Side-chain changes in a minibinder against a myxobacterial cytochrome b5 domain protein

A tryptophan, the only one in the target sequence, lies in a helix at the site considered here, among aromatic, aliphatic and charged residues. The target is a cytochrome b5 domain-containing protein from a Myxococcales bacterium, possibly a single domain of it, and the binder is a helical miniprotein of 84 residues. All structures and effects on binding are computed, and none is measured.

Target sequence: MGLLDKIVQNTKFVAKAVRAATRERVQPAPREPLPKGEARDYTADELRGYDGSDKTRPVLLAIEGRVFDVTHGRSFYGKGGPYEMFAGRECAVALAKMSFDEADVHGDTSVLDDFERGKLNDWLETFEGKYVELGKLVS

Starting binder: SLPKELVRELLRALSTAMAALRRRRRNGEDGPDGREPNLQLQQAAGQAVQQIDLIFKAFPKAASVVTEKQRRQIEEARAKYLGQ

Predicted starting complex, target first:
Amino acid sequence: MGLLDKIVQNTKFVAKAVRAATRERVQPAPREPLPKGEARDYTADELRGYDGSDKTRPVLLAIEGRVFDVTHGRSFYGKGGPYEMFAGRECAVALAKMSFDEADVHGDTSVLDDFERGKLNDWLETFEGKYVELGKLVS
Amino acid sequence: SLPKELVRELLRALSTAMAALRRRRRNGEDGPDGREPNLQLQQAAGQAVQQIDLIFKAFPKAASVVTEKQRRQIEEARAKYLGQ
């Protein structure tokens, strides 16, 4: 992918994120506690069951094999949110590339250049500050 | 040109984000205690500035579309949401 194509892709990602975050209203705390992910390792098959489709379950995703509980961010990672395609999946490469391309939703970070690796590190810093890490993605 | 149009799109996104963040701050809708939309919006604003900077480095003539007010907005966002 050439530089201009990467810039177009990243621009679309940013614009979508701004529109979604601007439209999102601060919500009152729910009357019931939010579902919580269990602190353990998960298989890829198990992880797919936490894609936000079941509101009684937490929403989970993985970044470089690290499983995060993103239930507090369900407005973004749940169904209807701008990041819904990442829920229940390993999404390190998609985040690093700032991409909504289905082909980029995977964990083979060997395809990343130094700039994209830097983006991935920024995302990980953000997730480490926002969300509980539950365990590792295994197989 | 396409680079100029991308800068215009990013400037619109940045302006929208900054206006929303200022409005939420005035309304007491900001803070660290689970204000997820604000954190996402701050991150997106920073990403917009990063993308603008990348475009200027690769396509310097695209800088011509930026007004003085927009330049000040970019610098404000850089200081607030990308400051290290």

In the starting model, the binder's first helix lies along the target's N-terminal helix. Its second helix touches both that helix and the body of the domain. Each variant carries one mutation and is compared with the parent sequence, meaning the best design up to that point.

1. R24L, in the binder's first helix, is predicted to disfavor binding strongly. Arg24 hydrogen-bonds to the backbone of the target's Ala21, Thr22 and Glu24, whereas the leucine variant has no reliably modelled placement. Arginine can donate hydrogen bonds to carbonyls exposed at a helix end, which leucine cannot, so the starting pose probably depends on this anchor. The parent sequence stays.

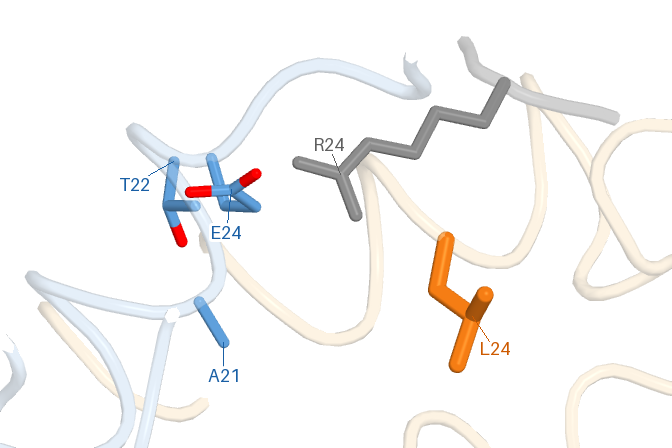
R24L laid onto the earlier design's pose near target Ala21, Thr22 and Glu24, with the old side chain gray, the new one orange and target residues blue. Dashes in these pictures mark polar contacts in a single prediction; only those that persist from model to model count as bonds in the text.

2. The I55W variant loses predicted affinity and is set aside. Ile55, in the binder's second helix, rests against the target's Ile7. Tryptophan also reaches Leu4 and Val8 and hydrogen-bonds to Thr11, but the pose shifts. Binder Glu36 and Leu39 gain contacts, while Leu2, Glu9 and Arg24 lose some. The large ring seems to fit only at the expense of the first helix.

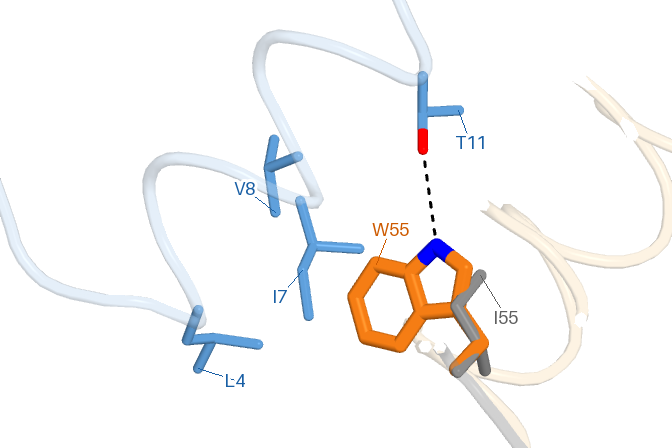
I55W near target Leu4, Ile7, Val8 and Thr11, with the old binder laid onto the new pose.

3. Once Q40L is made in the second helix, the binder is expected to grip the target more loosely than the parent sequence does. Both side chains lie against the target's Phe76, but the variant loses binder Arg24's bond to target Thr22, along with the contacts of binder Gln43 and Leu54 with target Trp123 and Ile7. A polar amide may better suit a spot bordered by target tyrosines and a lysine. Gln40 is retained.

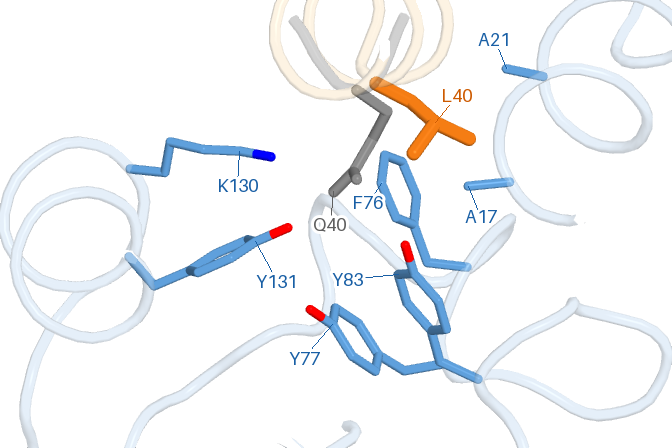
Q40L among target Ala21, Phe76, Tyr77, Tyr83, Lys130 and Tyr131.

4. If Q43F is engineered into the second helix, the target is predicted to find the binder a tighter partner. Gln43 meets only the target's Trp123, whereas phenylalanine nestles among Tyr83, Phe86, Leu95, Met98, Ser99, Phe100 and Trp123. Burying a ring in this largely aromatic, hydrophobic pocket is the likely source of the gain. The pose shifts, with binder Arg35 forming a salt bridge to target Glu125 and binder Glu36 a hydrogen bond to target Tyr77. Binder Arg24 loses its backbone bonds, so that anchor appears dispensable in the new arrangement. This variant becomes the parent sequence.

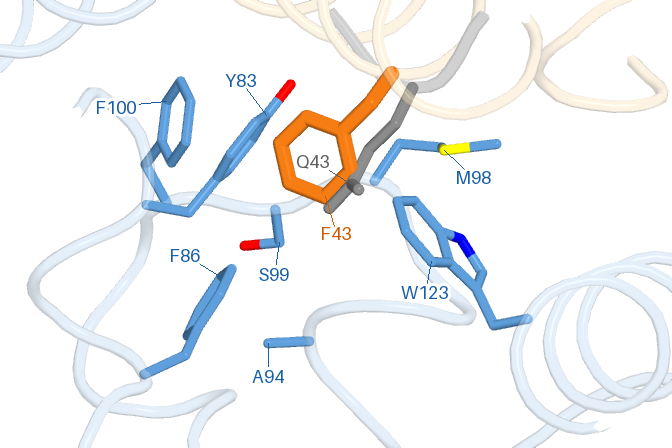
Q43F near target Tyr83, Phe86, Met98, Phe100 and Trp123, with the old binder laid onto the new pose.

5. For F59K, the computed change in binding is negligible. Phe59, in the loop after the binder's second helix, leans on the target's Leu4, and lysine makes no lasting contact. This hydrophobic touch at the edge of the interface apparently contributes little. The parent sequence is unchanged.

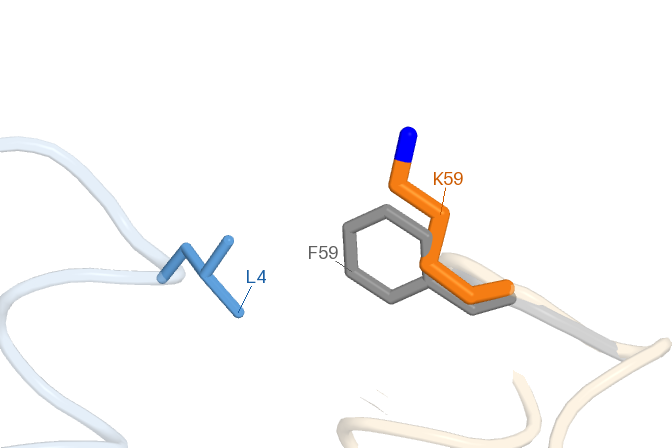
F59K beside target Leu4.

6. T16I, in the binder's first helix, has a neutral predicted influence on binding. Threonine and isoleucine both sit against the target's Val18. Each is branched at the beta carbon, and exchanging the hydroxyl for more hydrocarbon finds no new partner. Thr16 stays.

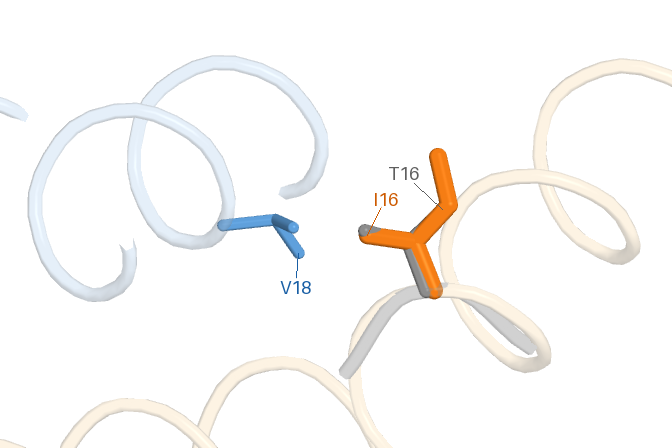
T16I beside target Val18.

7. The L82F variant is computed to lose affinity and is dropped. Leu82, in the binder's fourth helix, only grazes the target's Lys97 and Phe115. Phenylalanine settles against target Met98, and binder Glu36 gains a contact with target Phe76, but binder Phe43 loses touch with target Leu95 and Trp123. Since Met98 lines the pocket, a ring pressed against it may disturb the seating of Phe43.

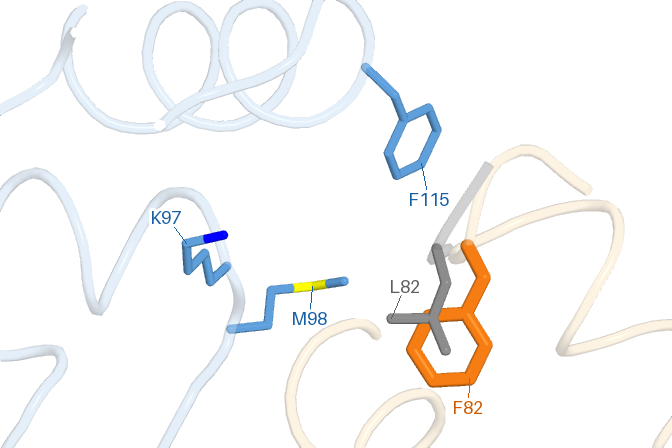
L82F near target Lys97, Met98 and Phe115.

8. With L82G at the same position, the binder is modelled as holding the target more loosely than the parent sequence does. Glycine keeps only a faint contact with the target's Phe115, and binder Phe43 again parts from target Trp123. Both a larger and a smaller residue thus fare worse, suggesting that leucine is the size needed to support the packing around the pocket. Glycine may also weaken the helix. Leu82 is kept.

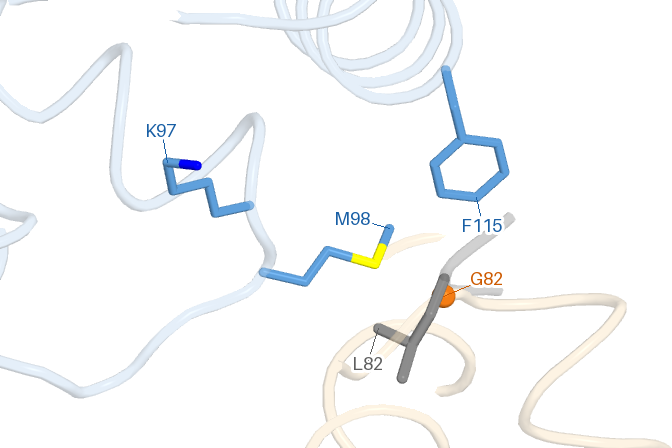
L82G near target Lys97, Met98 and Phe115.

9. If A48S is introduced into the second helix, the target should, by prediction, find the binder an unchanged partner. Alanine and serine alike just brush the target's Val14. Binder Gln42 gains a contact with target Met98, while binder Leu10 and Phe43 lose theirs with target Val14 and Trp123. Losing the Trp123 contact is tolerated here, so it probably cannot alone explain the results at position 82. The mutation is not adopted.

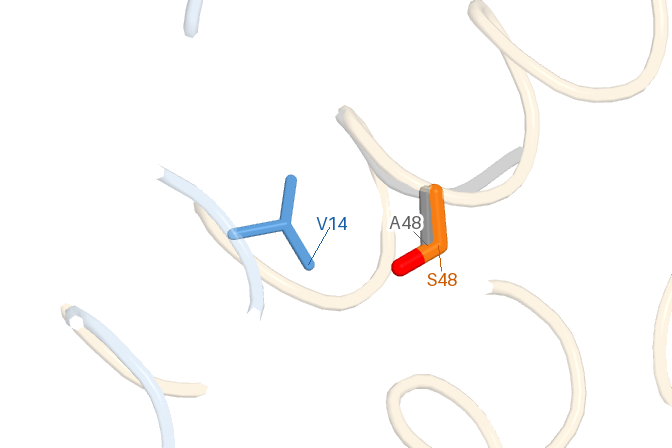
A48S beside target Val14.

10. The predicted effect of Y81M, in the fourth helix, is essentially nil. Both side chains skim the target's Met98, Phe115 and Lys119, so the aromatic ring seems unnecessary at this margin. The salt bridge from binder Arg35 to target Glu125 disappears without evident cost. Tyr81 remains.

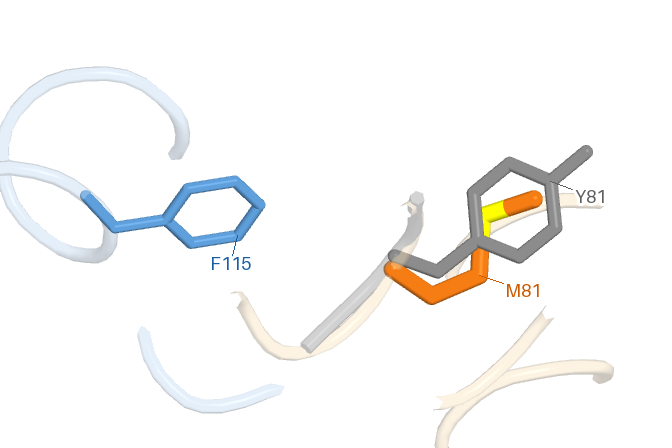
Y81M near target Phe115.

11. F43L, within the binding region of the second helix, is predicted to disfavor binding. Leucine still meets the target's Tyr83, Met98, Phe100 and Trp123, but falls short of Phe86, Leu95 and Ser99. Hydrophobic character alone therefore seems insufficient, and the larger, flat ring probably fills the pocket more completely. Phe43 is retained.

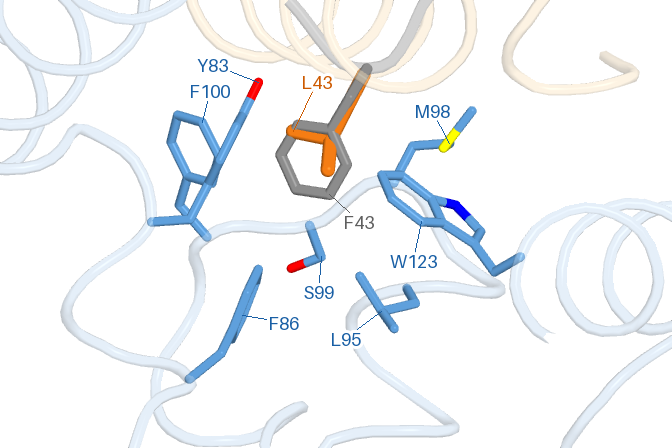
F43L among target Tyr83, Phe86, Leu95, Met98, Ser99, Phe100 and Trp123.

12. The P37I variant gains predicted affinity. Pro37, early in the binder's second helix, makes only glancing contact with the target's Ala21, whereas isoleucine packs firmly against it. Binder Asp33 also forms a salt bridge with target Lys130. A branched hydrocarbon suits the alanine's methyl group, and replacing proline restores a backbone amide hydrogen that may steady the helix. Either could underlie the gain. The parent sequence now carries both Q43F and P37I.

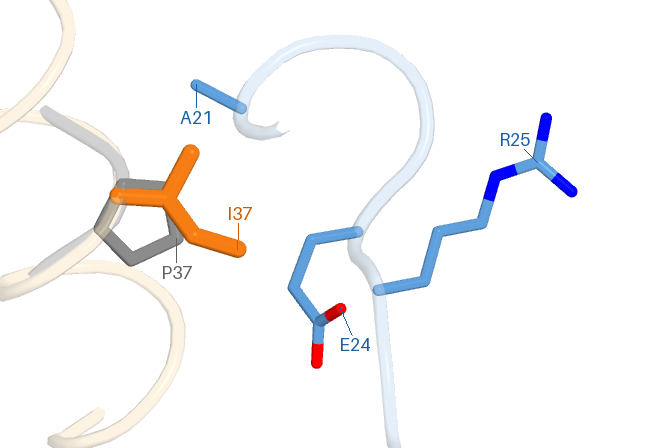
P37I near target Ala21, Glu24 and Arg25.

13. Once Q42V is made, the binder is expected to grip the target about as tightly as the parent sequence does. Gln42, in the second helix, hydrogen-bonds to the target's Lys119, while valine lies against Met98 instead. A polar contact seems to be traded for a hydrophobic one of similar worth. Gln42 stays.

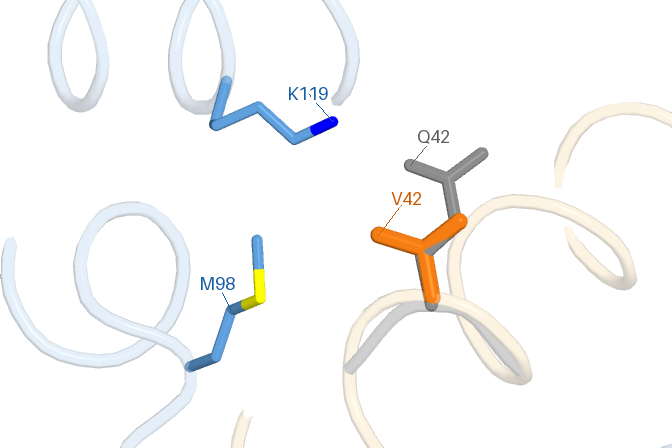
Q42V near target Met98 and Lys119.

14. With A79N in its fourth helix, the binder is modelled as much the same partner for the target. Ala79 scarcely reaches the target's Phe115, and asparagine has no persistent contact. There is apparently little to lose here, and the parent sequence stands.

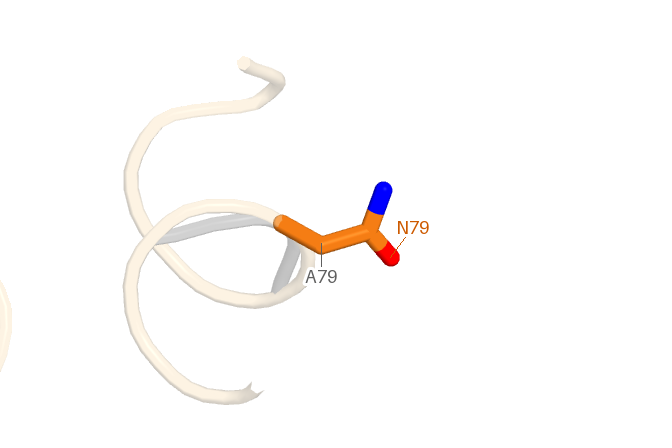
A79N, with no target residue close enough to be drawn.

15. For A20G, the calculated change in binding is too small to distinguish. Ala20, in the binder's first helix, lightly touches the target's Thr22, and glycine gives up that contact. The methyl group seems to add little, even though alanine generally suits a helix better. The mutation is not carried forward.

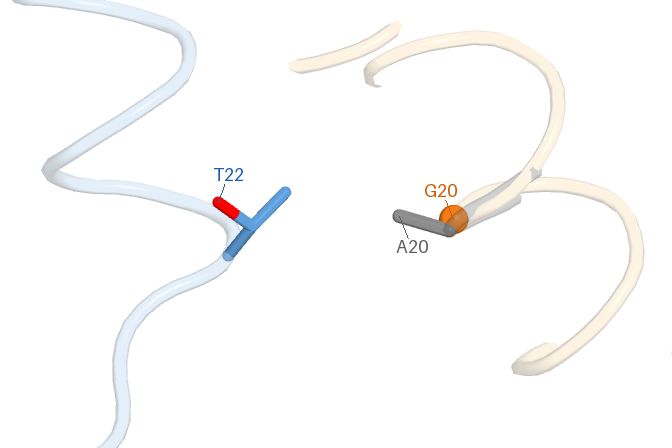
A20G near target Thr22.

16. P32Y, near the start of the binder's second helix, is predicted to be neutral for binding. Proline skirts the target's Thr126, Gly129 and Lys130. Tyrosine lies over Gly129, while the salt bridge between binder Asp33 and target Lys130 is lost. The changes may offset one another, or both may be minor. Pro32 is kept.

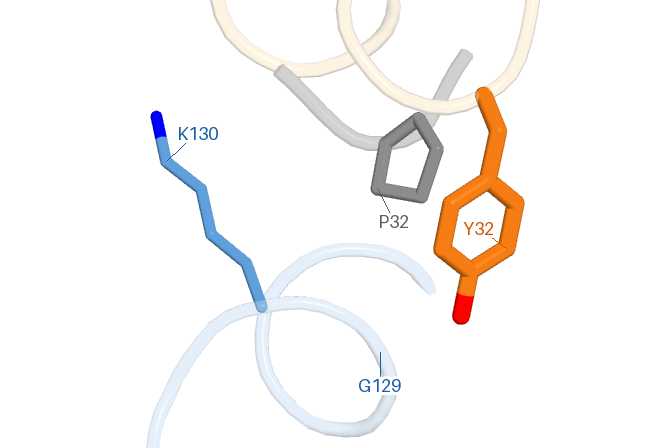
P32Y near target Gly129 and Lys130.

17. The F59L variant keeps its predicted affinity. Like lysine in this binder loop, leucine fails to maintain the contact of Phe59 with the target's Leu4, which again suggests that the contact matters little. The bridge from binder Asp33 to target Lys130 also lapses with no apparent penalty. The parent sequence is retained.

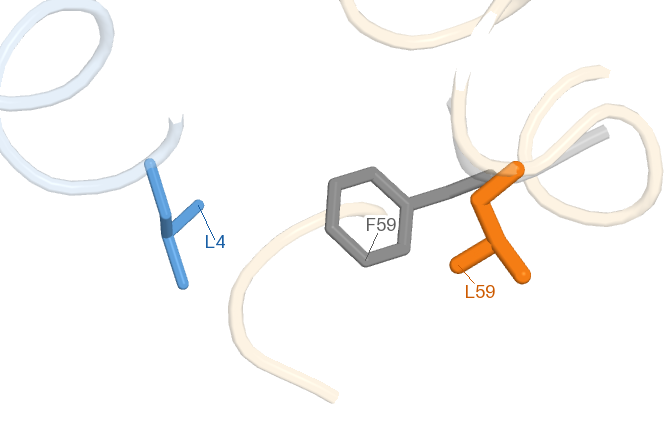
F59L beside target Leu4.

18. After L39Y in the second helix, the binder's predicted grip is looser than that of the parent sequence. Leucine and tyrosine both lie against the target's Asp122, Trp123 and Thr126. Binder Asp33 loses its bridge to target Lys130, but neutral variants lose it too, so the contacts do not explain the result. The larger ring may simply fit less comfortably against this helix. Leu39 stays.

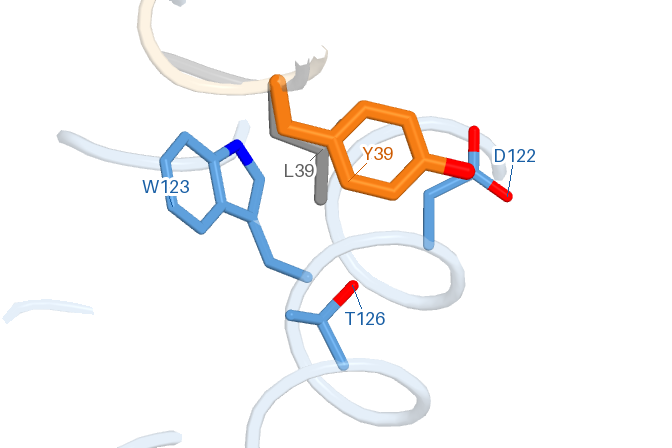
L39Y near target Asp122, Trp123 and Thr126.

The best design combines Q43F and P37I. Its interface is modelled with confidence, and it is predicted to bind far better than the starting binder.

Final binder: SLPKELVRELLRALSTAMAALRRRRRNGEDGPDGREINLQLQFAAGQAVQQIDLIFKAFPKAASVVTEKQRRQIEEARAKYLGQ

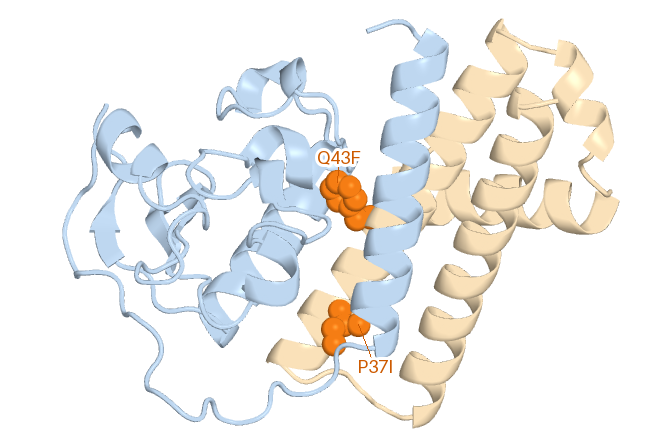
The final complex, with the target pale blue, the binder pale orange and the side chains that differ from the start as orange spheres.

Above all, the predictions favor an aromatic ring at binder position 43, filling the target pocket formed by Tyr83, Phe86, Leu95, Met98, Ser99, Phe100 and Trp123. Phenylalanine outperforms both glutamine and leucine there. They also favor isoleucine over proline at position 37, against the target's Ala21.

Elsewhere the predictions favor keeping moderate aliphatic side chains in the binder: Leu39 against target Trp123 and Thr126, Ile55 against target Ile7, and Leu82 near the pocket's rim. Of the binder's polar residues, Gln40 is preferred to leucine beside target Phe76, and Arg24 matters in the starting pose, although its hydrogen bonds are absent from the final one. Binder Glu36 ties into target Tyr77, Lys130 and Tyr131, but its contribution is untested.

Binder positions 16, 20, 32, 42, 48, 59, 79 and 81 tolerate the substitutions tried, and the salt bridges of binder Asp33 and Arg35 appear dispensable. The predictions argue against shrinking the ring at position 43, putting glycine at 82, or adding the bulky aromatics tried at 39, 55 and 82, where a larger side chain brings no benefit even when it touches more of the target.